# A minibinder for a Pedobacter DUF3858 domain-containing protein

The binder covers a largely β-stranded surface of its target, a DUF3858 domain-containing protein from Pedobacter. One stretch of this surface is rich in acidic side chains, while another offers aromatic and aliphatic groups. The 70-residue starting design lays two strands alongside target strands, with loops and a helix supplying further contacts.

Target sequence: MENRKTYFAVPFCYNDEDEISYTLPKGYAVEFIPKDIDISSEFGTYSAKFTTKDNTIVYTRTQVMNNKKYAPEKYNEYVDFYKKIYQADKQKAVLTKVQ

Starting design: QERSRIALWSGLAAANDEEEFEEAKAELARALEANPDLTIDNFKSKSTRPRRARFKRLLRRLIRRLRRRR

Folding the sequences together gives this model.
């Protein structure tokens, strides 16, 4: 646990927007698609999802960080918000070979 | 190592520094090498952070080059 004693700031509102479209290899099908993730907090928002259509998987990800100063008591919540995003970014869709 | 499965990582788009970027490139290369028929048809990515924006542009160039070779 960190004890922060001063205000901290996210110096700029920043946005990441990503879309990746994969075409499945011949003979492969979707085995697992992670559930949609939506995280909302006073520090920002995060959204990530995998969607499927035919032989295509589309991953979309959006992260918005608010440009605000926060009281030092909020620091642990801010760290927890980032930890959730870090874990969400490790998710995987899984394909398996079909006979 | 399950040869019958392919994992598609969400983290490919999330690189924040050079080390994470090199890791993402290596994982992409391994996936494409192991699965010649796997393709990335589209990669749209924007970031207001200069380093991430640079990484995303480099990844787009790599993906475009790999599609031409296939």
């Amino acid at each position: 646990m960190e004890n922060r004693k001063t205000y901290f700031a996210v110096p700029f509102c920043y946005n990441d927007e990503d879309e990746i479209s994969y075409t499945l290899p011949k003979g492969y099908a979707v085995e697992f698609i992670p559930k949609d993730i939506d995280i909302s907090s006073e520090f920002g928002t995060y959204s990530a999802k995998f969607t499927t259509k035919d032989n295509t998987i589309v991953y979309t990800r959006t992260q918005v960080m608010n440009n605000k100063k926060y009281a030092p008591e909020k620091y642990n919540e801010y760290v927890d918000f980032y930890k959730k995003i870090y874990q969400a970014d490790k998710q995987k869709a899984v394909l398996t070979k079909v006979q | 190592q399950e040869r019958s499965r392919i994992a598609l990582w969400s983290g490919l788009a999330a690189a924040n520094d050079e080390e994470e970027f090199e890791e993402a490139k290596a994982e992409l290369a391994r996936a494409l090498e192991a699965n010649p028929d796997l393709t990335i048809d589209n990669f749209k990515s924007k970031s207001t952070r200069p380093r991430r924006a640079r990484f995303k542009r480099l990844l787009r160039r790599l993906i475009r080059r790999l599609r031409r070779r296939r």

All structures and outcomes here are computed, and none rests on a binding measurement. Each variant is made from the running best and compared with it.

## 1. Ser10Thr

Binder Ser10, in the loop after the first strand, touches target Phe50 and Tyr59 and hydrogen-bonds to the backbone of Asp89 and Gln91. Ser10Thr is predicted to be neutral, so the starting design remains the running best. Threonine keeps most of these contacts, although binder residues 10 and 11 lose their main-chain bonds to the target. The extra methyl seems to fit without adding anything useful.

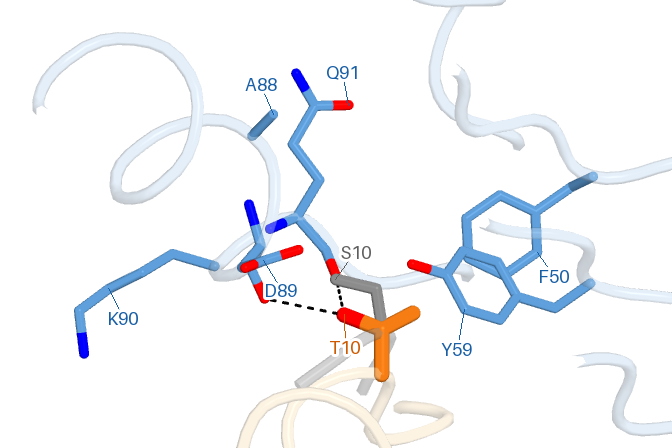
Ser10Thr near target Phe50, Tyr59, Asp89 and Gln91, with the old side chain gray, the new one orange and target residues blue. Here and below, any dashes link polar atoms that lie close in one sampled model; the discussion ignores those that don't recur across predictions.

## 2. Leu8Ile

In the binder's first strand, Leu8 rests against target Tyr22 and Leu95 and pairs with the backbone of Ala93. Leu8Ile underperforms in silico and is dropped. The binder can no longer be placed reliably. Isoleucine is just as hydrophobic but branches closer to the backbone, so shape probably matters here.

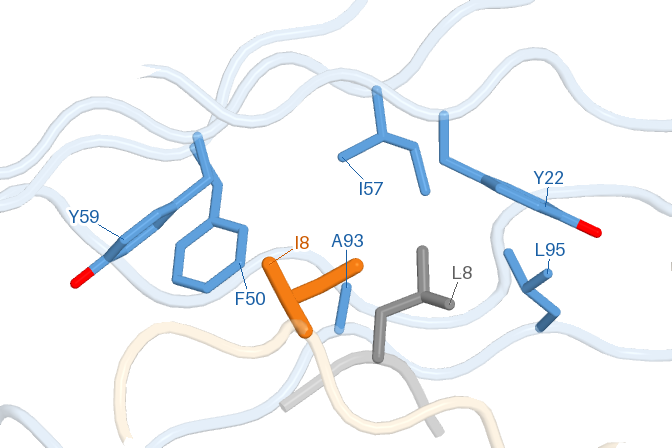
Leu8Ile with target Tyr22, Ala93 and Leu95.

## 3. Asp37Gly

Binder Asp37 lies against target Pro25, in the loop leading into the second strand. Asp37Gly is predicted to be beneficial and becomes the running best. Glycine only grazes target residues 23 to 25, while binder Trp9 and Ala14 reach target Lys90 and Arg61, respectively. Removing a charge beside the nonpolar proline may help, as may a more flexible loop.

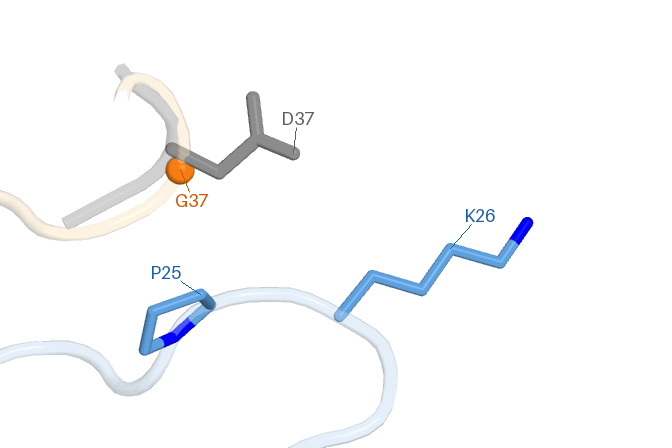
Asp37Gly beside target Pro25 and Lys26.

## 4. Asn42Lys

Asn42, in the binder's second strand, hydrogen-bonds to target Glu19 and pairs with the backbone of Ser21. Asn42Lys is superior by the score and is carried forward. Lysine preserves the pairing and lies along Glu19, where its positive charge likely complements the acid.

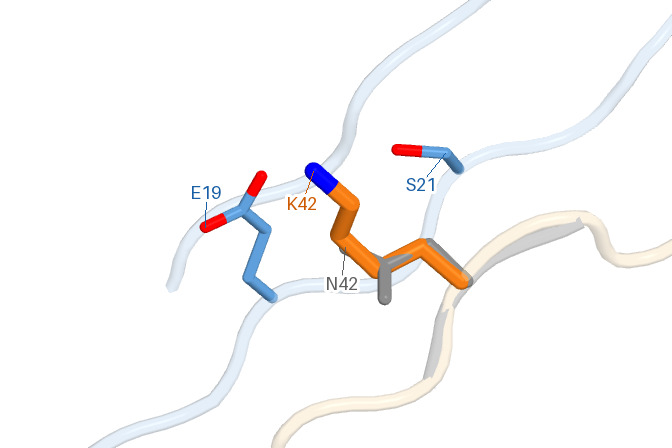
Asn42Lys with target Glu19 and Ser21.

## 5. Ser47Val

At the end of the same strand, binder Ser47 forms a hydrogen bond with target Asp16. Ser47Val is predicted to be strongly deleterious and is discarded. No dependable model of the complex emerges. Valine has no hydroxyl to offer and would put a branched, nonpolar group beside a carboxylate, which could explain the loss.

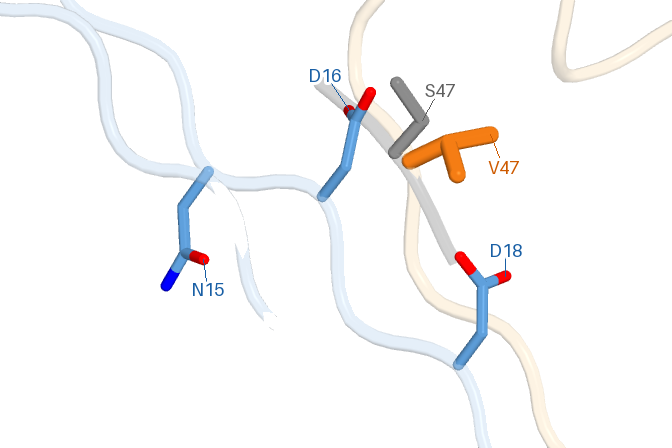
Ser47Val near target Asn15, Asp16 and Asp18.

## 6. Asp41His, Ser47Lys and Thr48Tyr

Binder Asp41 pairs with the backbone of target Ser21 and hydrogen-bonds to Thr23. Binder Ser47 bonds to target Asp16, and binder Thr48 to the backbone of target Asn15. Combining Asp41His, Ser47Lys and Thr48Tyr gives a variant that is far inferior by the score, and none of them is kept. The binder's position becomes uncertain. Losing Ser47 is a plausible cause, given the valine result, but the three effects cannot be separated.

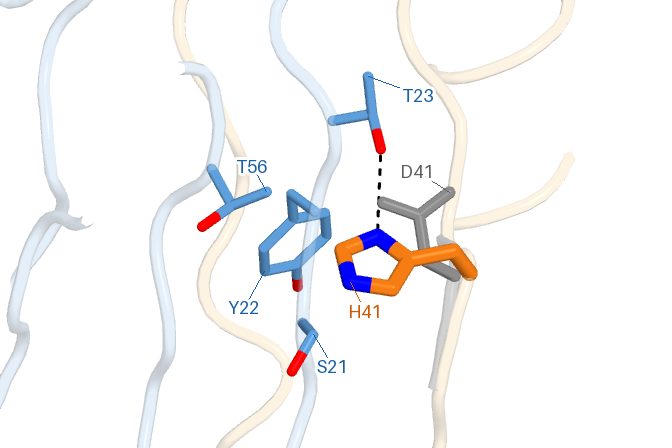
Asp41His with target Ser21, Tyr22 and Thr23.

## 7. Lys44His

Binder Lys44 meets the target through main-chain hydrogen bonding with Glu19. Lys44His is predicted to be harmless but brings no gain, leaving lysine in place. Histidine maintains the pairing, which suggests that the backbone does most of the work here.

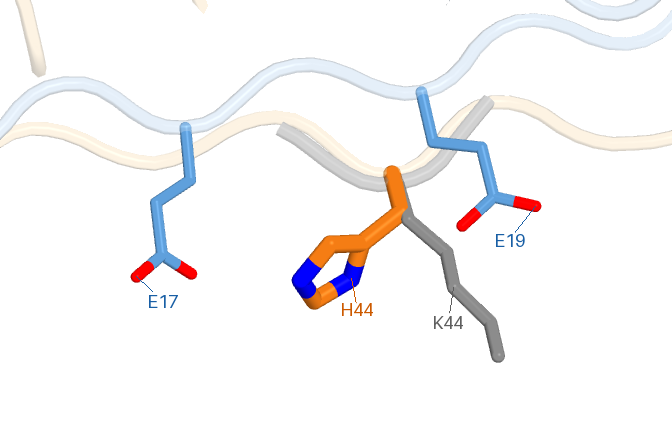
Lys44His near target Glu17 and Glu19.

## 8. Leu38Gly

Just before the second strand, binder Leu38 nestles against target Tyr22 and Pro25. Leu38Gly is predicted to be harmful and is not retained. Glycine makes only glancing contact and the binder shifts, gaining bonds at its N-terminus but losing the salt bridge from its Lys56 to target Asp18. Leucine probably anchors the loop by covering the two rings.

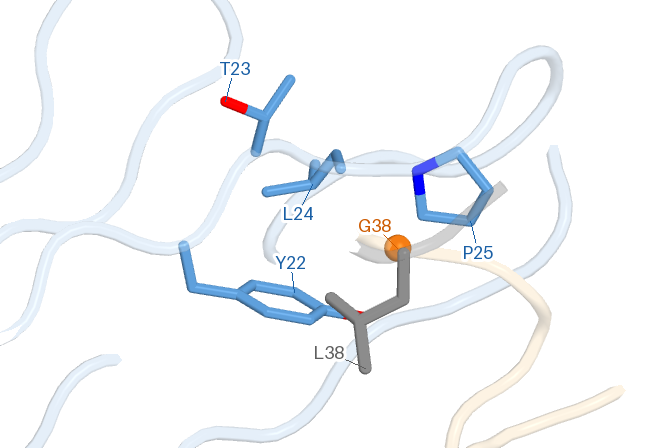
Leu38Gly with target Tyr22, Thr23, Leu24 and Pro25.

## 9. Arg5Trp

Arg5 begins the binder's first strand and, in the running best, lies against target Val94. Arg5Trp underperforms in silico, so arginine stays. Tryptophan contacts target Lys92 instead, and neighboring binder Ile6 loses its side-chain contact with target Leu95. The bulky ring may disturb the strand, and it lacks a charge to complement nearby target Glu31.

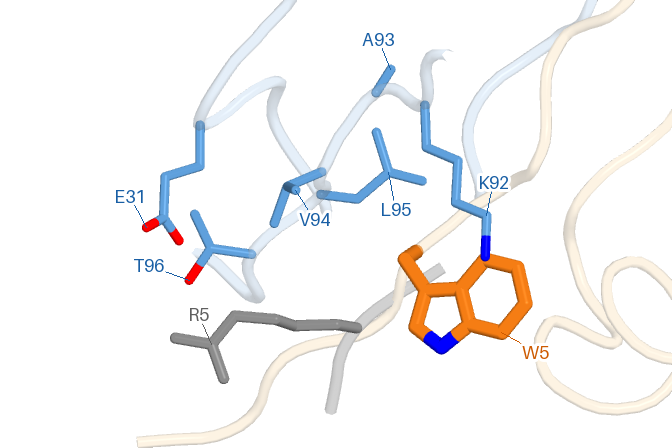
Arg5Trp with target Glu31, Lys92, Val94 and Leu95.

## 10. Phe43Asn

From the middle of the second strand, binder Phe43 presses against target Ile20. The predicted effect of Phe43Asn is severely deleterious, and the running best is unchanged. The modelling yields no trustworthy arrangement of the two chains. A small amide is presumably a poor substitute for a broad hydrophobic ring against isoleucine.

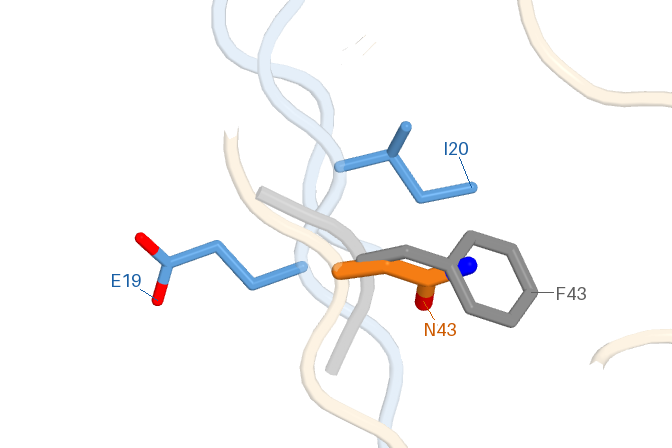
Phe43Asn beside target Glu19 and Ile20.

## 11. Ser10Ala

In the running best, binder Ser10 touches target Tyr59 and hydrogen-bonds to the backbone of Asp89. Ser10Ala outperforms it in silico and takes its place. Alanine fits against target Phe50, Tyr59, Asp89 and Gln91, and its backbone bonds to Tyr59 and Gln91. Elsewhere, binder Glu23 gains a salt bridge with target Lys90. Since serine and threonine fare alike, this partly aromatic site may prefer a small side chain with no hydroxyl to bury.

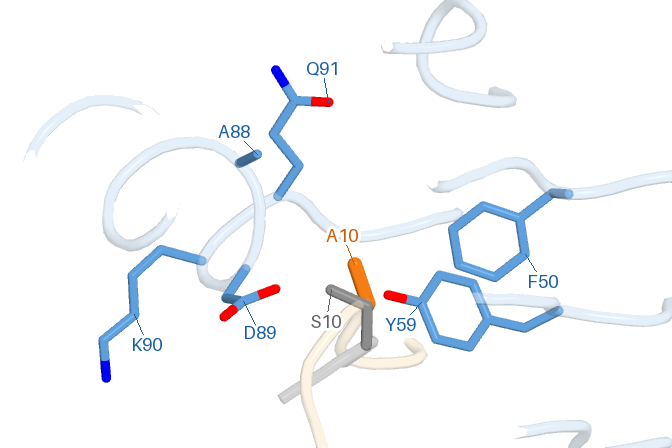
Ser10Ala among target Phe50, Tyr59, Asp89 and Gln91.

## 12. Ser4Asp

Near the binder's N-terminus, Ser4 uses its backbone to hydrogen-bond to target Thr96 and Lys97. Ser4Asp is predicted to be helpful and joins the running best. Aspartate gives up the Thr96 bond but keeps the pairing with Lys97 and now also rests against that residue. Attraction between opposite charges is a likely reason, although no salt bridge is modelled.

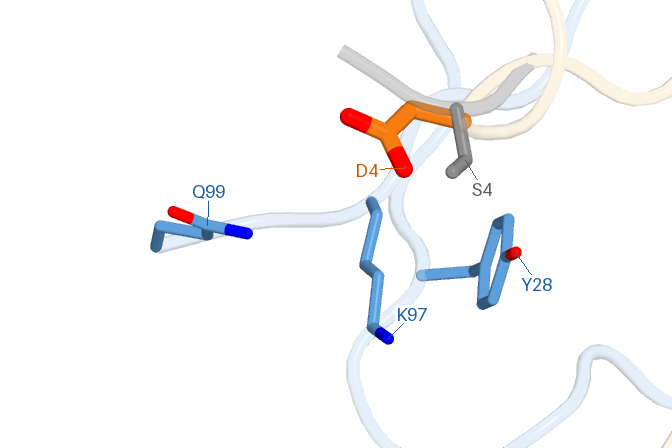
Ser4Asp near target Tyr28, Lys97 and Gln99.

## 13. Arg52Leu

Arg52, on the binder's second helix, forms a salt bridge with target Asp16 while sitting close to the like charge of target Arg61. Arg52Leu underperforms by a wide margin in silico and is set aside. Leucine hardly reaches Asp16. The salt bridge appears to be worth much more than any relief from repulsion.

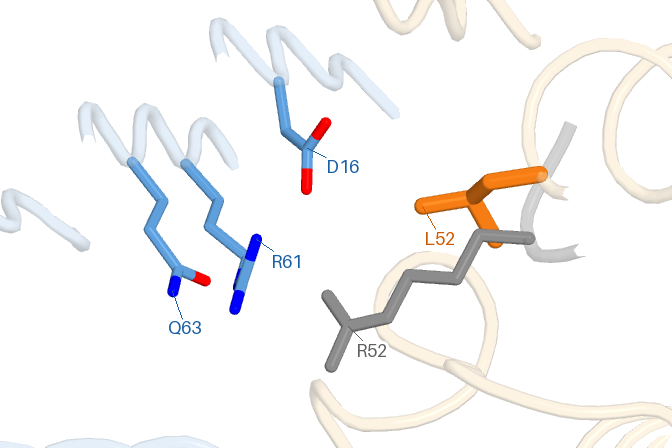
Arg52Leu with target Asp16, Arg61 and Gln63.

## 14. Asp4Asn, Ile6Val and Lys44Leu

Binder Asp4 lies against target Lys97, and binder Lys44 pairs with target Glu19. Binder Ile6 contacts target Pro25, Tyr28 and Leu95 and pairs with the last of these. Together, Asp4Asn, Ile6Val and Lys44Leu are predicted to be very harmful, and all are dropped. Asparagine loses the hold on Lys97, valine retains only side-chain contact with Leu95, and leucine keeps the Glu19 pairing. The start of the first strand seems to loosen, but no single mutation can be blamed.

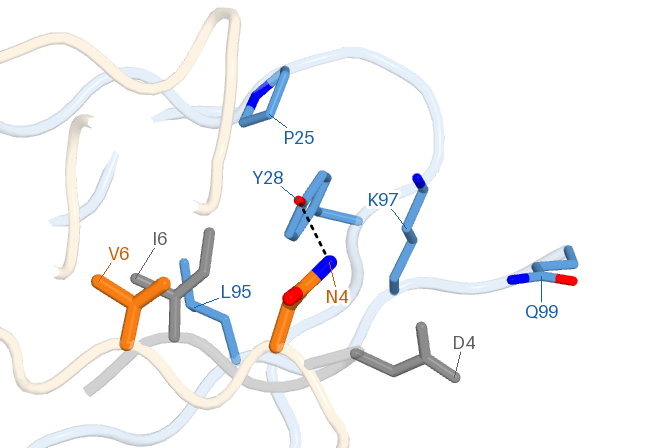
Ile6Val and Asp4Asn with target Pro25, Tyr28, Leu95 and Lys97.

## 15. Asp4Gly

Binder Asp4 engages target Lys97 through both main-chain pairing and side-chain contact. Asp4Gly is inferior by the score, so aspartate remains. Glycine bonds to target Thr96 and Lys97 much as serine did, and binder Arg5 loses contact with target Glu31. That both uncharged residues trail aspartate supports a role for its negative charge.

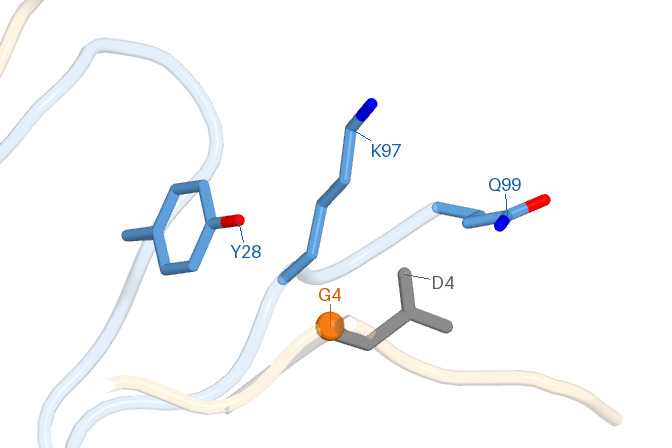
Asp4Gly near target Tyr28, Lys97 and Gln99.

## 16. Ala13Leu

Ala13, in the loop after the binder's first strand, just brushes target Asp18. Ala13Leu is predicted to be deleterious and is not adopted. Leucine makes fuller contact with Asp18, and binder Ile40 gains contact with target Ile20. The added contacts do not explain the decline, though covering a carboxylate with hydrocarbon may be costly.

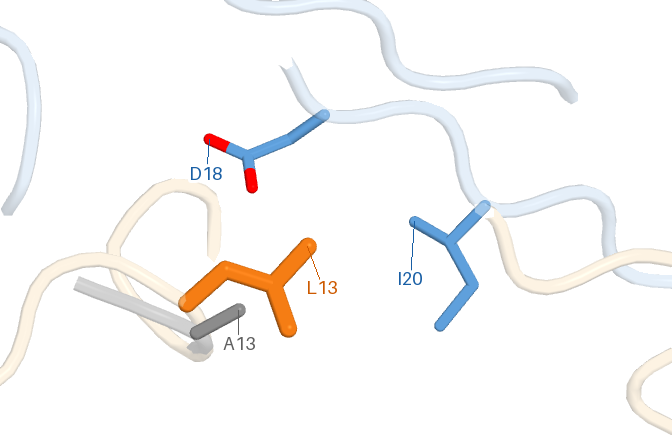
Ala13Leu beside target Asp18 and Ile20.

## 17. Lys44Arg

The contact at binder Lys44 is still its backbone pairing with target Glu19. Lys44Arg is predicted to be neutral, and the running best stands. Arginine preserves that pairing, as histidine did, again suggesting a position that tolerates different side chains.

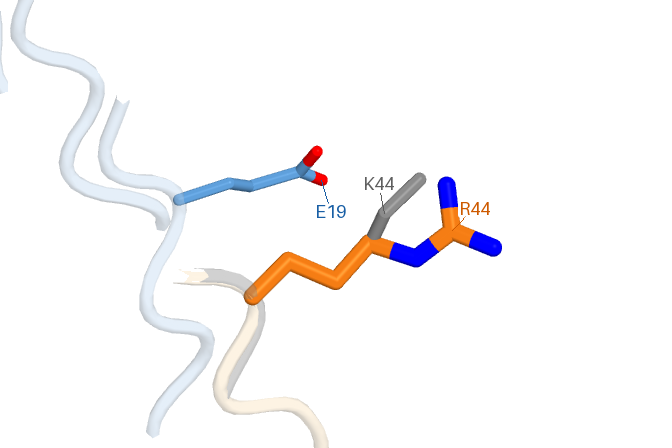
Lys44Arg beside target Glu19.

## 18. Phe43Met

Binder Phe43 covers target Ile20 with its ring. Phe43Met is markedly inferior by the score, and phenylalanine is retained. Methionine only skims target Glu19 and Ile20. Taken with the asparagine result, this suggests that hydrophobicity alone is insufficient and that the ring's size and rigidity matter.

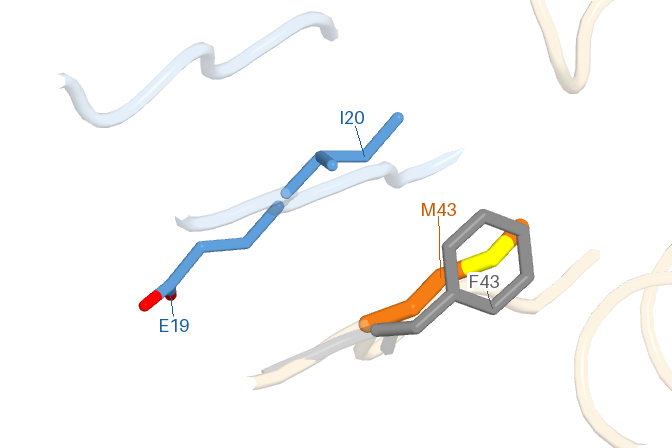
Phe43Met with target Glu19 and Ile20.

## 19. Thr39Val, Ser45Ala and Arg49Asn

Binder Thr39 pairs with the backbone of target Thr23, binder Ser45 hydrogen-bonds to target Asp18, and binder Arg49 leans on target Tyr14. The combination of Thr39Val, Ser45Ala and Arg49Asn is predicted to be beneficial and becomes the running best. Valine keeps the pairing, alanine touches Asp18 without a hydrogen bond, and asparagine stays against Tyr14. The binder's second helix gains contacts, from Arg52 to target Tyr14 and through a salt bridge from Lys56 to target Asp16, while binder Asn16 bonds to target Tyr82. The helix may be seated better, but the credit belongs to the set.

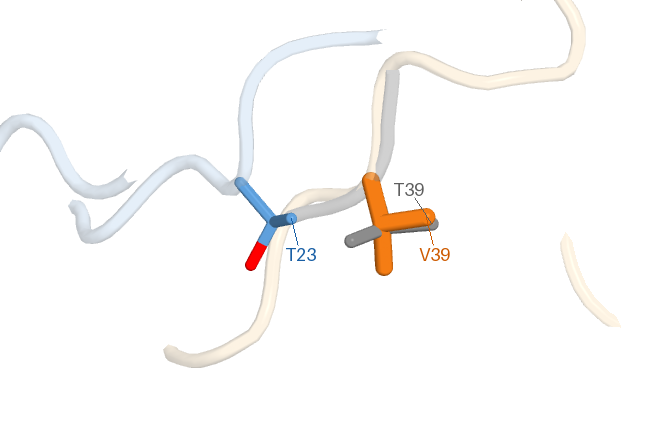
Thr39Val beside target Thr23.

## The best design

The best design overall carries Ser4Asp, Ser10Ala, Asp37Gly, Thr39Val, Asn42Lys, Ser45Ala and Arg49Asn. It far outperforms the starting design in silico, and its interface is predicted with confidence.

Final design: QERDRIALWAGLAAANDEEEFEEAKAELARALEANPGLVIDKFKAKSTNPRRARFKRLLRRLIRRLRRRR

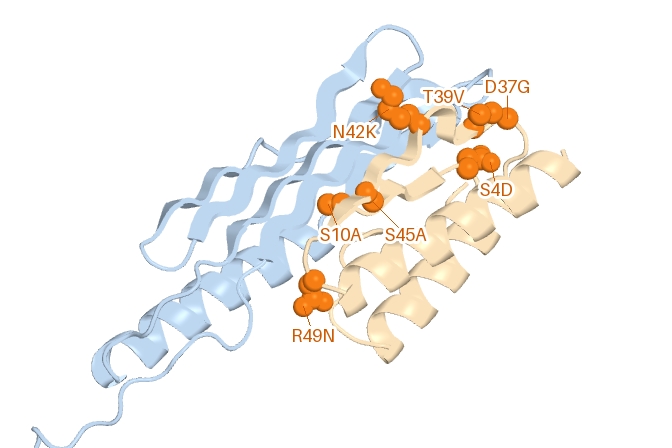
The whole final complex, with the target pale blue, the binder pale orange and side chains that differ from the start as orange spheres.

## What the target wants from a binder

The predictions favor two binder strands paired with target strands, one along target Gln91 to Lys97 and the other along Asn15 to Thr23, supported by closely fitting hydrophobic side chains. These are binder Phe43 against target Ile20, binder Leu8 against target Tyr22, Ile57 and Leu95, and binder Leu38 against target Tyr22 and Pro25. Binder Ile6 also lies in this cluster, though it is never tested alone.

Along the target's acidic stretch, the models favor positive charges and a small hydrogen-bond donor: binder Arg52 and Ser47 at target Asp16, and binder Lys42 at target Glu19, a salt bridge in the final model. At the other end, they prefer binder Asp4 near target Lys97 and binder Arg5 near target Glu31. Small residues suit binder positions 10 and 13 (alanine) and 37 (glycine), while position 44 accepts lysine, histidine or arginine.

The predictions argue against shrinking or reshaping the hydrophobic anchors, even with conservative replacements. They also disfavor a bulky ring at binder position 5, and larger or branched nonpolar side chains facing target Asp16 or Asp18, even where these add contact.